Editing a nanobody against a HigA family antidote protein

The target was a bacterial HigA family addiction module antidote protein, the antitoxin half of a toxin–antitoxin pair. Its site combined helical surfaces and loops with a short strand, and offered nonpolar patches bordered by charged side chains.

The target sequence was: MNLLDYLNWLDANREAFPVKRATKPIPKHPGRVLREEFIDKLGMSQSDLARKLDCRFAKINEILNEKRAITPEFAIQLEALLGLPAETWVSLQAEYDLWRARQRAAG

The starting binder, a nanobody of 125 residues, was: QVQLQESGGGLVQAGGSLRLSCAASGGNFEVYDMGWFRQAPGKEREFVAASRRSDGRTYYADSVRGRFTISRDNAKNTVYLEMNSLKPEDTAVYYCAALIIIFPSDDWGFRRDFWGQGTQVTVSS

Predicted complex (target, then binder):
């Protein structure tokens, strides 16, 4: 069993990886990735997250509700807490910001 | 970022037992699928065992099912592989891995994986 077969076998709630559609993918706000793939899986409250990151609750709430960007400084905090490199968080934010900018230019 | 260090390898006689440990640092490893892989000289790396991040459900390669047990100790940030009834064909470098699929969109994802340096297990006949 290769790594891709193992991942597909473990994640019954996900499409076969990688899955590409004919249309351009719509990027998630990185706060949604953080919420769905990390915070919810850990069963962590927003208050707990704020405490662990030494952040105000309002900042955490806004990020997880897709109303505030993940800054490089916050990405470094996430790396320390969760282990995913800060560069990944920054890249997710950049992809979302670019998509949003293109949507505004089109409309 | 997640860093992994294996230990507990060594030389053991056929029929013997070993317990491998994988110490995780630099993050909360509970959010990762954790797995053990092995590579014998001249062979491709192969899957051995895994523990799923969502519910800890365990999975094993057919060649080790019933002999090996994967487990997690969240308090120690450590994953174990208990190996019983060892055979010479189990001789390999054993690697610990932490894996997650990141979904930048609803329609596709990519893998992030982190690997230890490996620990040698040698089973003599």
């Amino acid at each position: 069993m290769n790594l891709l077969d193992y991942l597909n076998w473990l994640d019954a709630n996900r499409e076969a990886f990688p899955v590409k559609r004919a249309t351009k993918p719509i990027p998630k706000h990185p706060g949604r990735v953080l919420r769905e793939e990390f915070i919810d899986k850990l069963g962590m409250s927003q208050s707990d997250l704020a405490r662990k990151l030494d952040c105000r609750f309002a900042k955490i709430n806004e990020i997880l509700n897709e109303k505030r960007a993940i800054t490089p400084e916050f990405a470094i905090q996430l790396e320390a807490l969760l282990g995913l490199p800060a560069e990944t968080w920054v890249s997710l934010q950049a992809e979302y910001d670019l998509w949003r900018a293109r949507q505004r230019a089109a409309g | 970022q997640v860093q992994l260090q294996e230990s507990g390898g060594g030389l053991v006689q056929a029929g013997g037992s070993l317990r491998l440990s994988c110490a995780a640092s630099g993050g909360n490893f509970e959010v990762y699928d954790m797995g053990w892989f092995r590579q014998a000289p001249g062979k491709e790396r192969e899957f051995v065992a895994a523990s799923r991040r969502s519910d800890g459900r365990t999975y094993y390669a057919d060649s080790v099912r019933g002999r090996f047990t994967i487990s997690r100790d969240n308090a120690k940030n450590t994953v174990y592989l208990e190996m019983n009834s060892l055979k010479p064909e189990d001789t390999a470098v054993y690697y610990c891995a932490a894996l997650i699929i990141i979904f930048p969109s609803d329609d596709w994802g990519f893998r992030r994986d982190f690997w230890g340096q490996g620990t040698q297990v040698t089973v003599s006949s």

Residues are numbered sequentially along each chain, not by an antibody scheme. Every structure and effect described here came from comparing computer predictions, and nothing was measured. Each trial changed the incumbent, meaning the best design so far, and was judged against it.

In the starting model, the binder's three variable loops all reached the target. CDR1 lay by the target's Phe38, Leu42 and the stretch from Leu81 to Leu84, CDR2 met Trp9, Glu37 and Lys41, and the long CDR3 spread across Phe17, Lys28, Arg32 and Leu92.

Consider first I102L/D107W, both in CDR3. The binder's Ile102 had packed against the target's Phe38, Leu84 and Leu92, and Asp107 against the target's Arg21. Relative to the incumbent, predicted affinity was lowered. The variant could not be placed with confidence, so its contacts were unknown. Leucine branches farther from the backbone than isoleucine, and tryptophan is much larger than aspartate, so either might have fitted poorly.

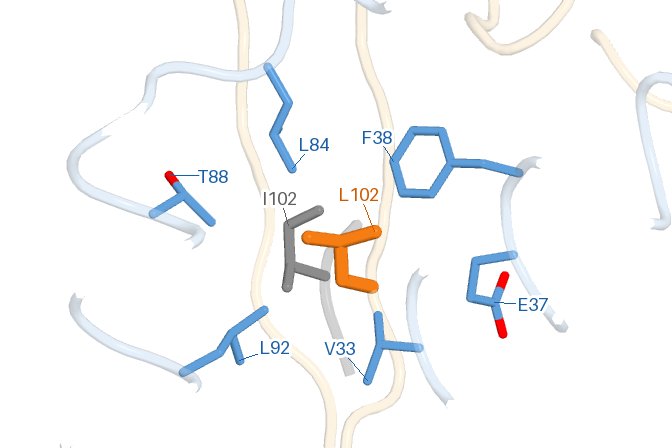
I102L is shown near the target's Phe38, Leu84 and Leu92, with the old side chain gray, the new one orange and target residues blue. Here and below, any dashes link polar atoms that lie close in one sampled model; the discussion ignores those that don't recur across predictions.

The next trial was D107W/G109I. Besides replacing Asp107 beside the target's Arg21, it changed the binder's Gly109, which had grazed the target's Phe17. Against the target, this variant was predicted to perform far worse than the incumbent. No reliable pose emerged. Glycine permits backbone shapes that isoleucine resists, so the loop may have been both strained and crowded.

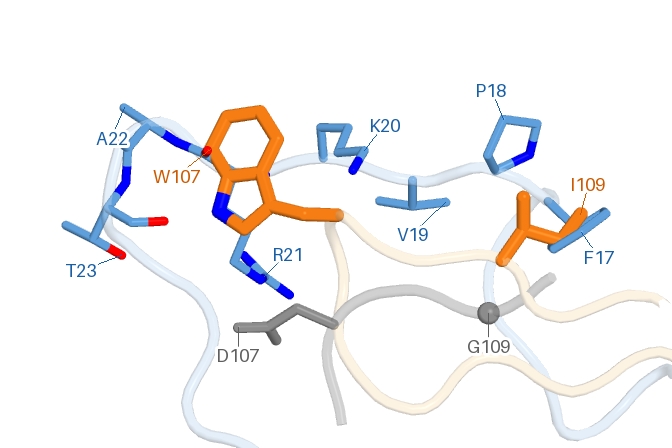
D107W/G109I is laid onto the earlier design's pose, beside the target's Phe17 through Thr23.

Then I102V/D106T was examined. The binder's Ile102 had occupied the nonpolar patch around the target's Phe38, while Asp106 had formed a salt bridge with the target's Arg32. Predicted binding was greatly diminished, and the model settled on no convincing arrangement. Valine is a carbon smaller and threonine is uncharged, so lost packing and a lost charge pair were both plausible causes.

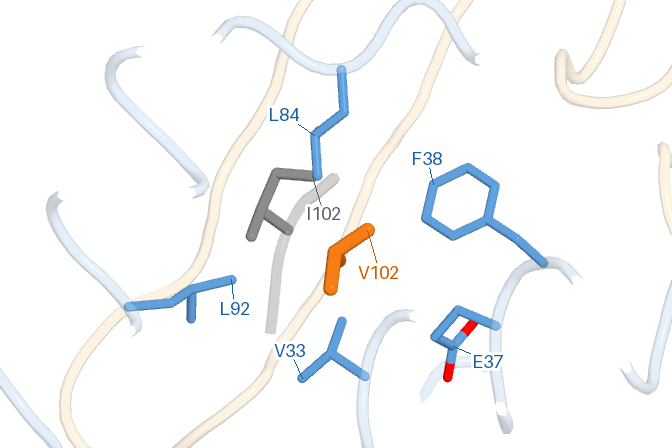
I102V is shown with the target's Val33, Phe38, Leu84 and Leu92.

Consider S51V/D107G. The binder's Ser51, in CDR2, had no consistent target contact, and Asp107 had rested on the target's Arg21. Predicted affinity fell below the incumbent's. With the pose uncertain, contacts could not explain the decline. A residue away from the interface can still shape its own loop, so Val51 remained a possible cause.

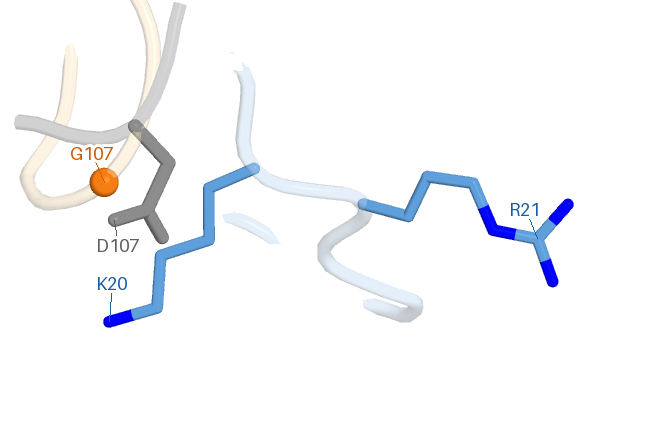
D107G is shown beside the target's Lys20 and Arg21.

In N28D/R111K, the binder's Asn28, in CDR1, had packed on the target's Leu42 and shared a backbone hydrogen bond with Leu81. Arg111, in CDR3, had lain against the target's Leu7. The variant was predicted to perform far worse than the incumbent and had no dependable pose. Aspartate may have brought a charge too near the leucines, while lysine kept arginine's charge but lacked its broad, hydrogen-bonding tip.

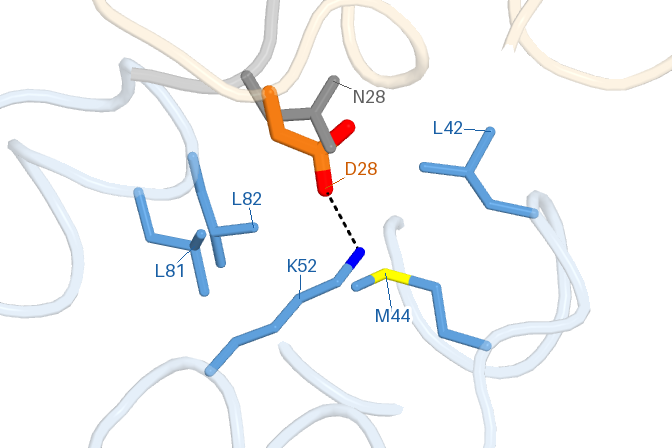
N28D is shown near the target's Leu42, Leu81 and Leu82.

Next R53Y/D107S was examined. The binder's Arg53, in CDR2, had made a salt bridge and a hydrogen bond to the backbone at the target's Glu37, while lying against the likewise positive Lys41. Asp107 had touched the target's Arg21. Predicted binding was enhanced, and this variant became the incumbent.

The new Tyr53 packed on the target's Lys41 and hydrogen-bonded to its backbone, while Ser107 only brushed the target's Pro25. The binder's Glu30 and Val31 gained contacts with the target's Leu42 and Lys41, respectively. Its Gln1 lost contact with the target's Glu79 and Pro85, and its Val2 lost a backbone bond to Gly83. Relieving the repulsion from Lys41 may have outweighed losing the salt bridge, though the two edits could not be credited separately.

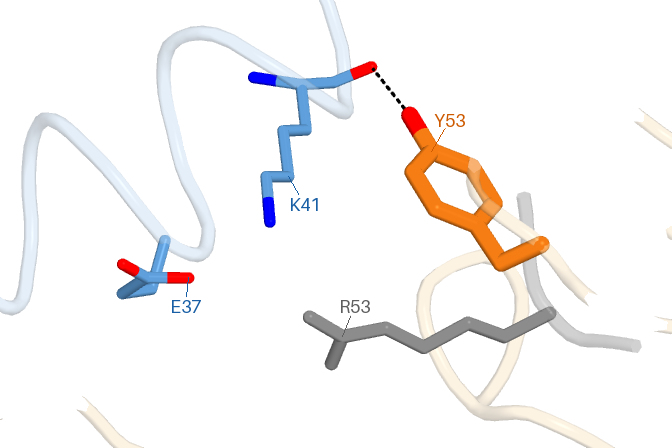
R53Y is shown with the target's Glu37 and Lys41.

Consider R52Y/I102L. In the new incumbent, Arg52 of CDR2 had only skimmed the target's Trp9, and Ile102 had packed on the target's Phe38 and Leu84. Predicted affinity was lowered. Tyr52 made a faint contact with the target's Tyr6, while Leu102 kept both nonpolar partners and added Glu37. These contacts did not explain the loss, a reminder that touching more residues need not mean fitting better.

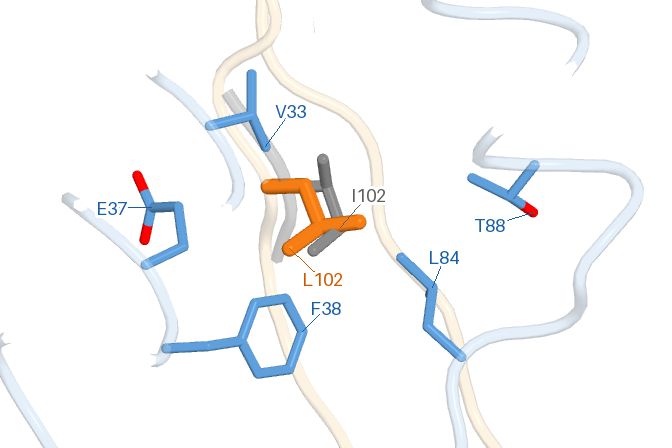
I102L is shown among the target's Glu37, Phe38 and Leu84.

P104I/S105V changed two neighbors in CDR3. Pro104 had shared a backbone hydrogen bond with the target's Lys28 and packed on Leu92, and Ser105 had lightly touched the target's loop from Pro25 to Lys28. The variant was predicted to perform far worse than the incumbent, and its placement was unresolved. Proline's ring restricts the backbone, so replacing it and its small neighbor with branched residues may have distorted this stretch.

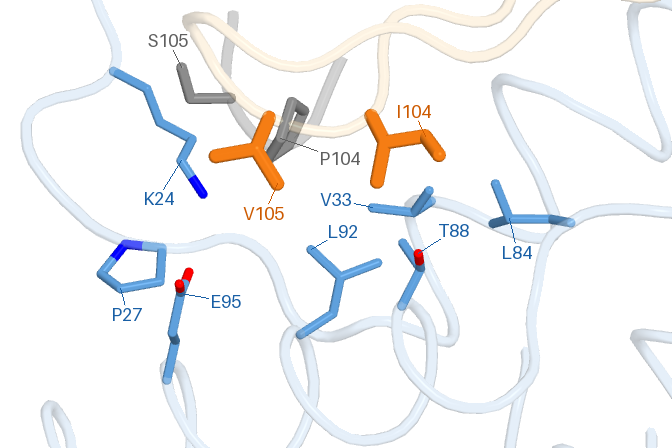
P104I/S105V is shown near the target's Pro27, Leu92 and Glu95.

Then Y53F/S107G was examined, removing a hydroxyl at each position. The binder's Tyr53 had packed on the target's Lys41 and bonded to its backbone, and Ser107 had brushed the target's Pro25. Predicted binding was essentially unaffected, so the incumbent stayed. Phe53 kept the packing without the hydrogen bond, Gly107 grazed the target's Pro18 and Val19, and the binder's Ser105 settled against Pro25. Neither hydroxyl seemed essential, and the tolerance of Gly107 cast some suspicion back on S51V.

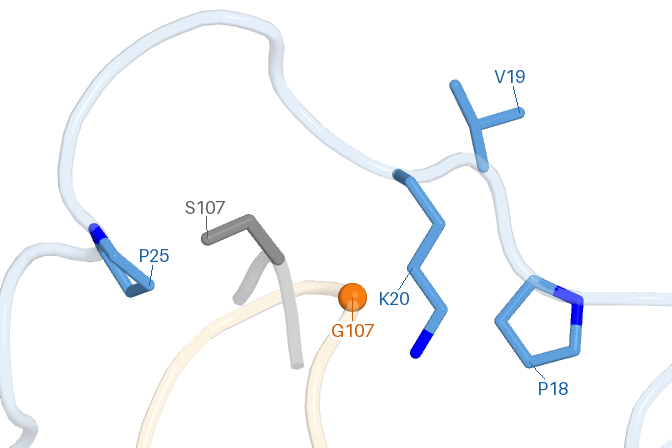
S107G is shown beside the target's Pro18, Val19 and Pro25.

Consider D33P/I102L. The binder's Asp33, in CDR1, had been in marginal contact with the target's Tyr6 and Leu10, and Ile102 had sat against the target's Phe38 and Leu84. Predicted affinity dropped sharply, and no trustworthy pose was found. Leu102 had accompanied milder losses before, which suggested that proline, with its rigid backbone and missing amide hydrogen, added damage of its own.

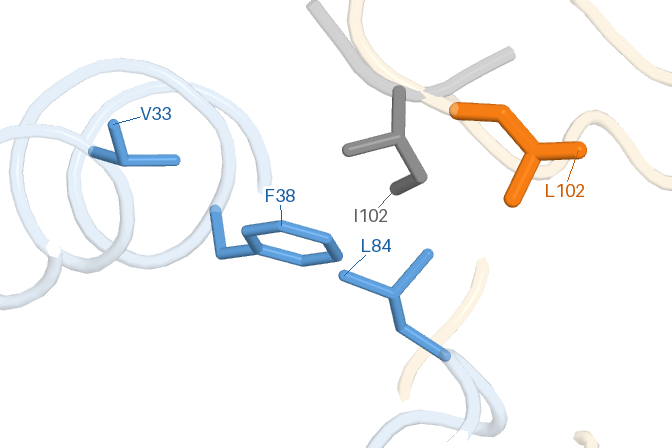
I102L is shown with the target's Val33, Phe38 and Leu84.

In Y32N/S54A, the binder's Tyr32, in CDR1, had hydrogen-bonded to the target's backbone at Leu82 and Leu84. Ser54, in CDR2, had no lasting target contact. The variant was predicted to perform far worse than the incumbent, and the model could not position it reliably. Asparagine can form hydrogen bonds, but it was probably too short to reach the same backbone groups. An indirect effect of Ala54 could not be excluded.

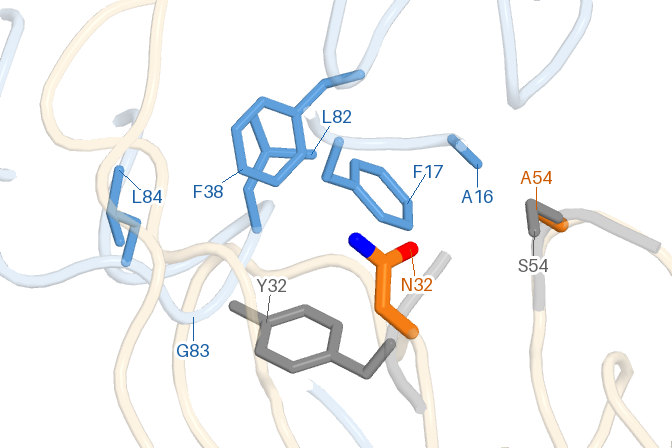
Y32N/S54A is laid onto the earlier design's pose, with the target's Phe38, Leu82 and Leu84 drawn.

Next Y32E/R112M was examined. Both old residues had met the same target loop: Tyr32 through the backbone of Leu82 and Leu84, and CDR3's Arg112 by packing on Leu84 and Pro85. Predicted binding was greatly diminished, leaving the pose in doubt. A charged glutamate cannot donate a hydrogen bond as tyrosine does, and may have sat badly among the leucines. Methionine also removed arginine's charge, so the cause stayed ambiguous.

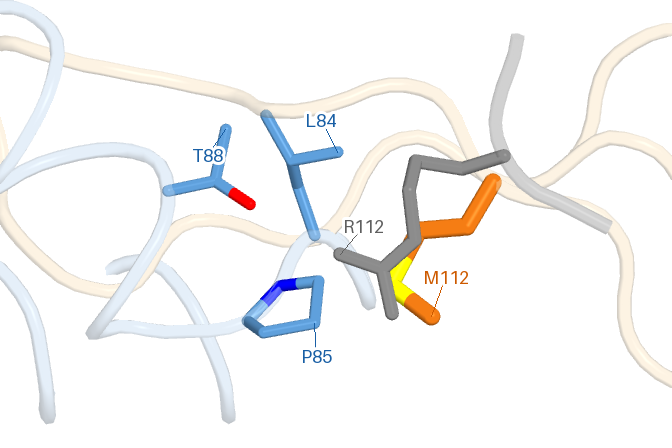
R112M is laid onto the earlier design's pose, beside the target's Leu84, Pro85 and Thr88.

Consider N28D/I102V. The binder's Asn28 had kept its backbone bond to the target's Leu81, and Ile102 its packing on the target's Phe38 and Leu84. Predicted affinity was far below the incumbent's, with no credible arrangement to inspect. Each edit had now appeared in two large losses. An unwelcome charge and an underfilled patch were reasonable guesses, but neither edit had been tested alone.

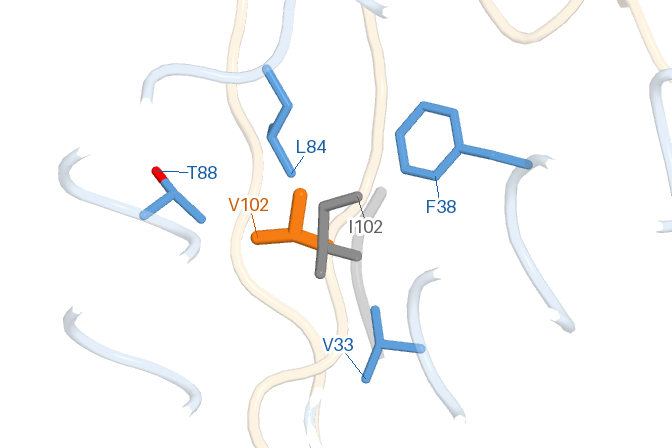
I102V is laid onto the earlier design's pose, near the target's Val33, Phe38 and Leu84.

I102R/D106E replaced the binder's Ile102, against the target's Phe38 and Leu84, and Asp106, paired with the target's Arg32. The variant was predicted to perform far worse than the incumbent, and its binding mode was unclear. Burying arginine's charge in a nonpolar patch would likely have been costly. Glutamate preserved the negative charge, but its extra length might have misaligned the salt bridge.

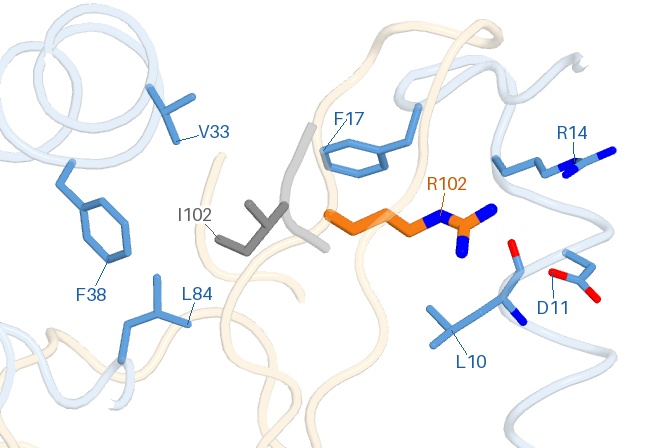
I102R is laid onto the earlier design's pose, with the target's Phe17, Val33, Phe38 and Leu84 drawn.

Then V31D/W108Y was examined. The binder's Val31, in CDR1, had packed on the target's Phe38, Lys41 and Leu42, and CDR3's Trp108 on the target's Arg21. Predicted binding was much diminished, and no confident placement resulted. Although a lysine was nearby, aspartate probably suited this largely nonpolar helical face poorly. Tyrosine also offered a smaller ring surface than tryptophan.

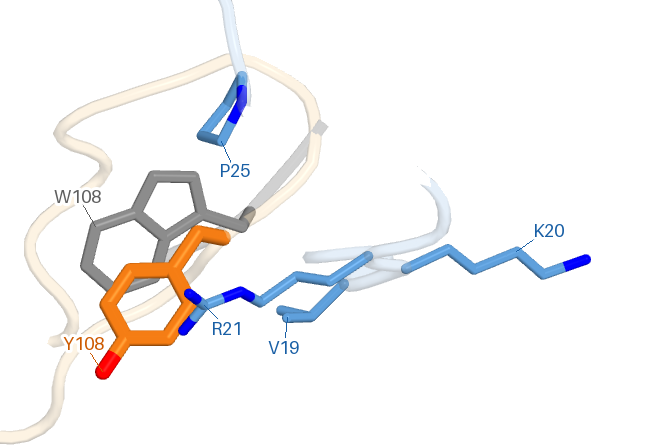
W108Y is laid onto the earlier design's pose, near the target's Val19, Arg21 and Pro25.

Consider Y53L/I102F. The binder's Tyr53 had lain along the target's Lys41 and bonded to its backbone, while Ile102 had filled the space by the target's Phe38 and Leu84. Predicted affinity was greatly lowered, and the pose was indeterminate. A rigid phenyl ring may have overfilled the space at position 102, although this trial could not separate that from the change at 53.

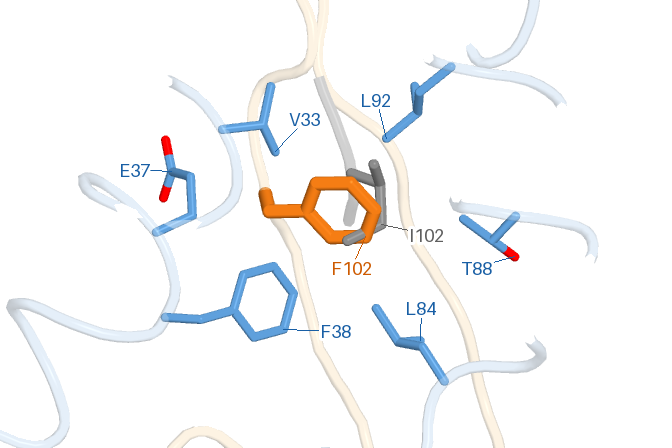
I102F is shown among the target's Val33, Phe38, Leu84 and Leu92.

In G27L/F103A, the binder's Gly27, in CDR1, had skirted the target's Ala80 through Gly83. Phe103, in CDR3, had packed on the target's Phe17 and made a backbone hydrogen bond to Lys28. The variant was predicted to perform far worse than the incumbent and gave no secure pose. Alanine could not supply the aromatic packing, and leucine may have crowded a place where glycine had fitted.

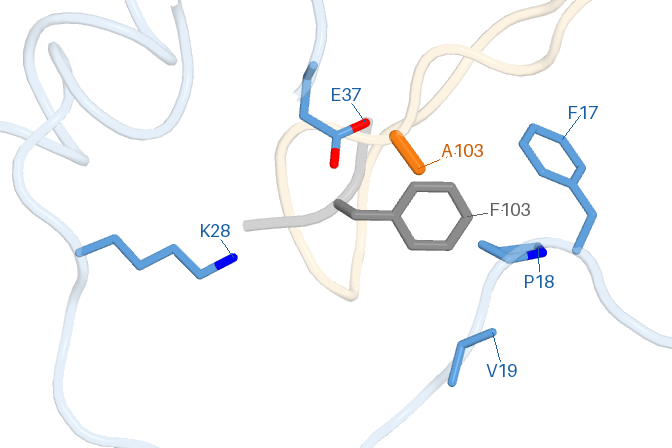
F103A is shown with the target's Phe17, Val19 and Lys28.

Next F110L/D113E, both in CDR3, was examined. Phe110 had packed against the target's Thr88, and Asp113 had no stable target contact. Predicted binding was enhanced, and both edits passed into the new incumbent. Leu110 barely reached the target's Thr88, Glu113 grazed the target's Leu3, and the binder's Ile102 gained packing on the target's Glu37. These light contacts did not readily explain the gain, though the loop may have settled more comfortably.

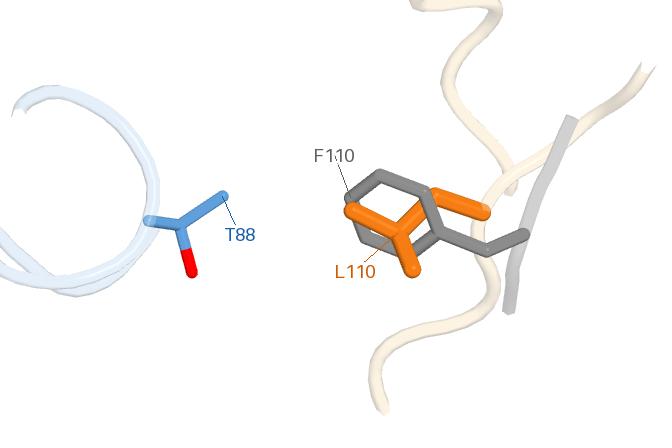
F110L is shown beside the target's Thr88.

Consider Y53L/E113R. The binder's Tyr53 had still packed on and hydrogen-bonded to the target's Lys41, while Glu113 had only grazed the target's Leu3. Relative to the incumbent, predicted affinity was raised, and both edits were kept.

Leu53 had no persistent target contact. Arg113 hydrogen-bonded to the target's Trp9 backbone and to Asn13, and packed on Ala12. The binder's Asn28, Tyr32 and Phe37 gained packing on the target's Leu42, Gly83 and Trp9, respectively, while its Glu30 left Leu42 and its Val31 left Lys41. Arginine's reach and hydrogen-bond donors plausibly suited the end of the target's first helix, although its effect was not isolated. Leu53 was tolerated here, making Phe102 the likelier problem in their earlier pairing.

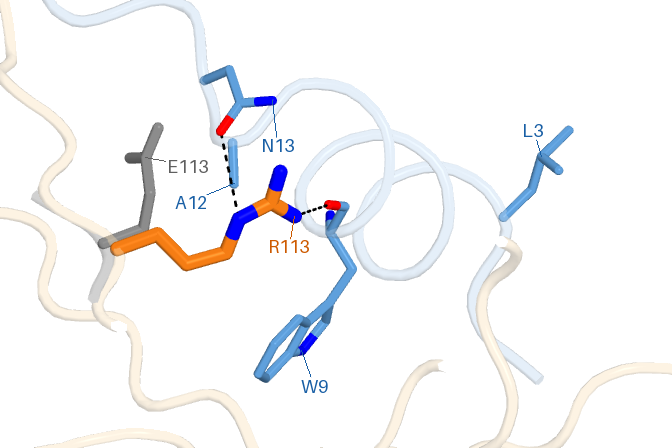
E113R is shown with the target's Leu3, Trp9, Ala12 and Asn13.

That variant was the best design overall, differing from the start by R53L/D107S/F110L/D113R. It was predicted to bind far better than the starting nanobody, and its modelled interface was moderately confident.

Its sequence was: QVQLQESGGGLVQAGGSLRLSCAASGGNFEVYDMGWFRQAPGKEREFVAASRLSDGRTYYADSVRGRFTISRDNAKNTVYLEMNSLKPEDTAVYYCAALIIIFPSDSWGLRRRFWGQGTQVTVSS

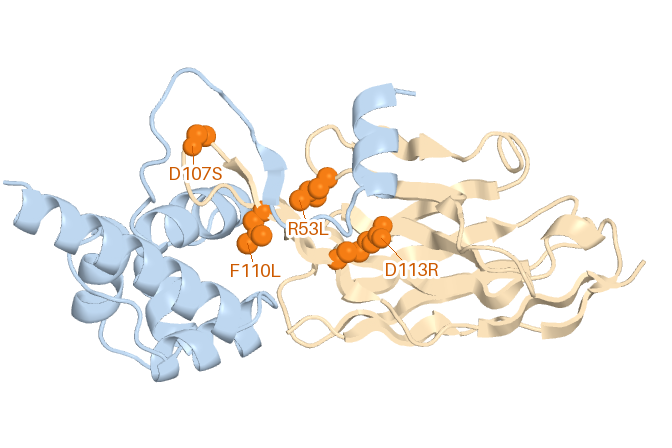
The whole final complex is shown with the target pale blue, the binder pale orange and the side chains that differ from the start as orange spheres.

Because edits came in pairs, the lessons for single positions remained inferences. The predictions favored a nonpolar core, with the binder's Val31, Ile100 and Ile102 against the target's Phe38, and its Ile101 and Phe103 on the target's Phe17. Every variant that replaced Ile102 lost ground, whether with valine, leucine, phenylalanine or arginine. Around this core, they favored keeping the binder's Tyr32 to reach the backbone of the target's Leu82 and Leu84, Pro104 beside the target's Lys28, and Asp106 opposite the target's Arg32.

The best model also engaged the target's N-terminal region. The binder's Phe37, Phe47, Ala50 and Leu99 packed on the target's Trp9, its Arg52 and Tyr59 bonded to Asp5, and its Arg113 reached Trp9 and Asn13. The binder's Ser107, Gly109 and Arg111 made backbone hydrogen bonds with the target's Val19, Phe17 and Glu15, respectively.

Overall, the predictions favored an uncharged residue at binder position 53, small ones at 107 and 109, leucine at 110 and arginine at 113. They argued against acidic residues at 28, 31 and 32, proline at 33, bulk at 107 and 109, and any loss of nonpolar fit against the target's Phe17 and Phe38.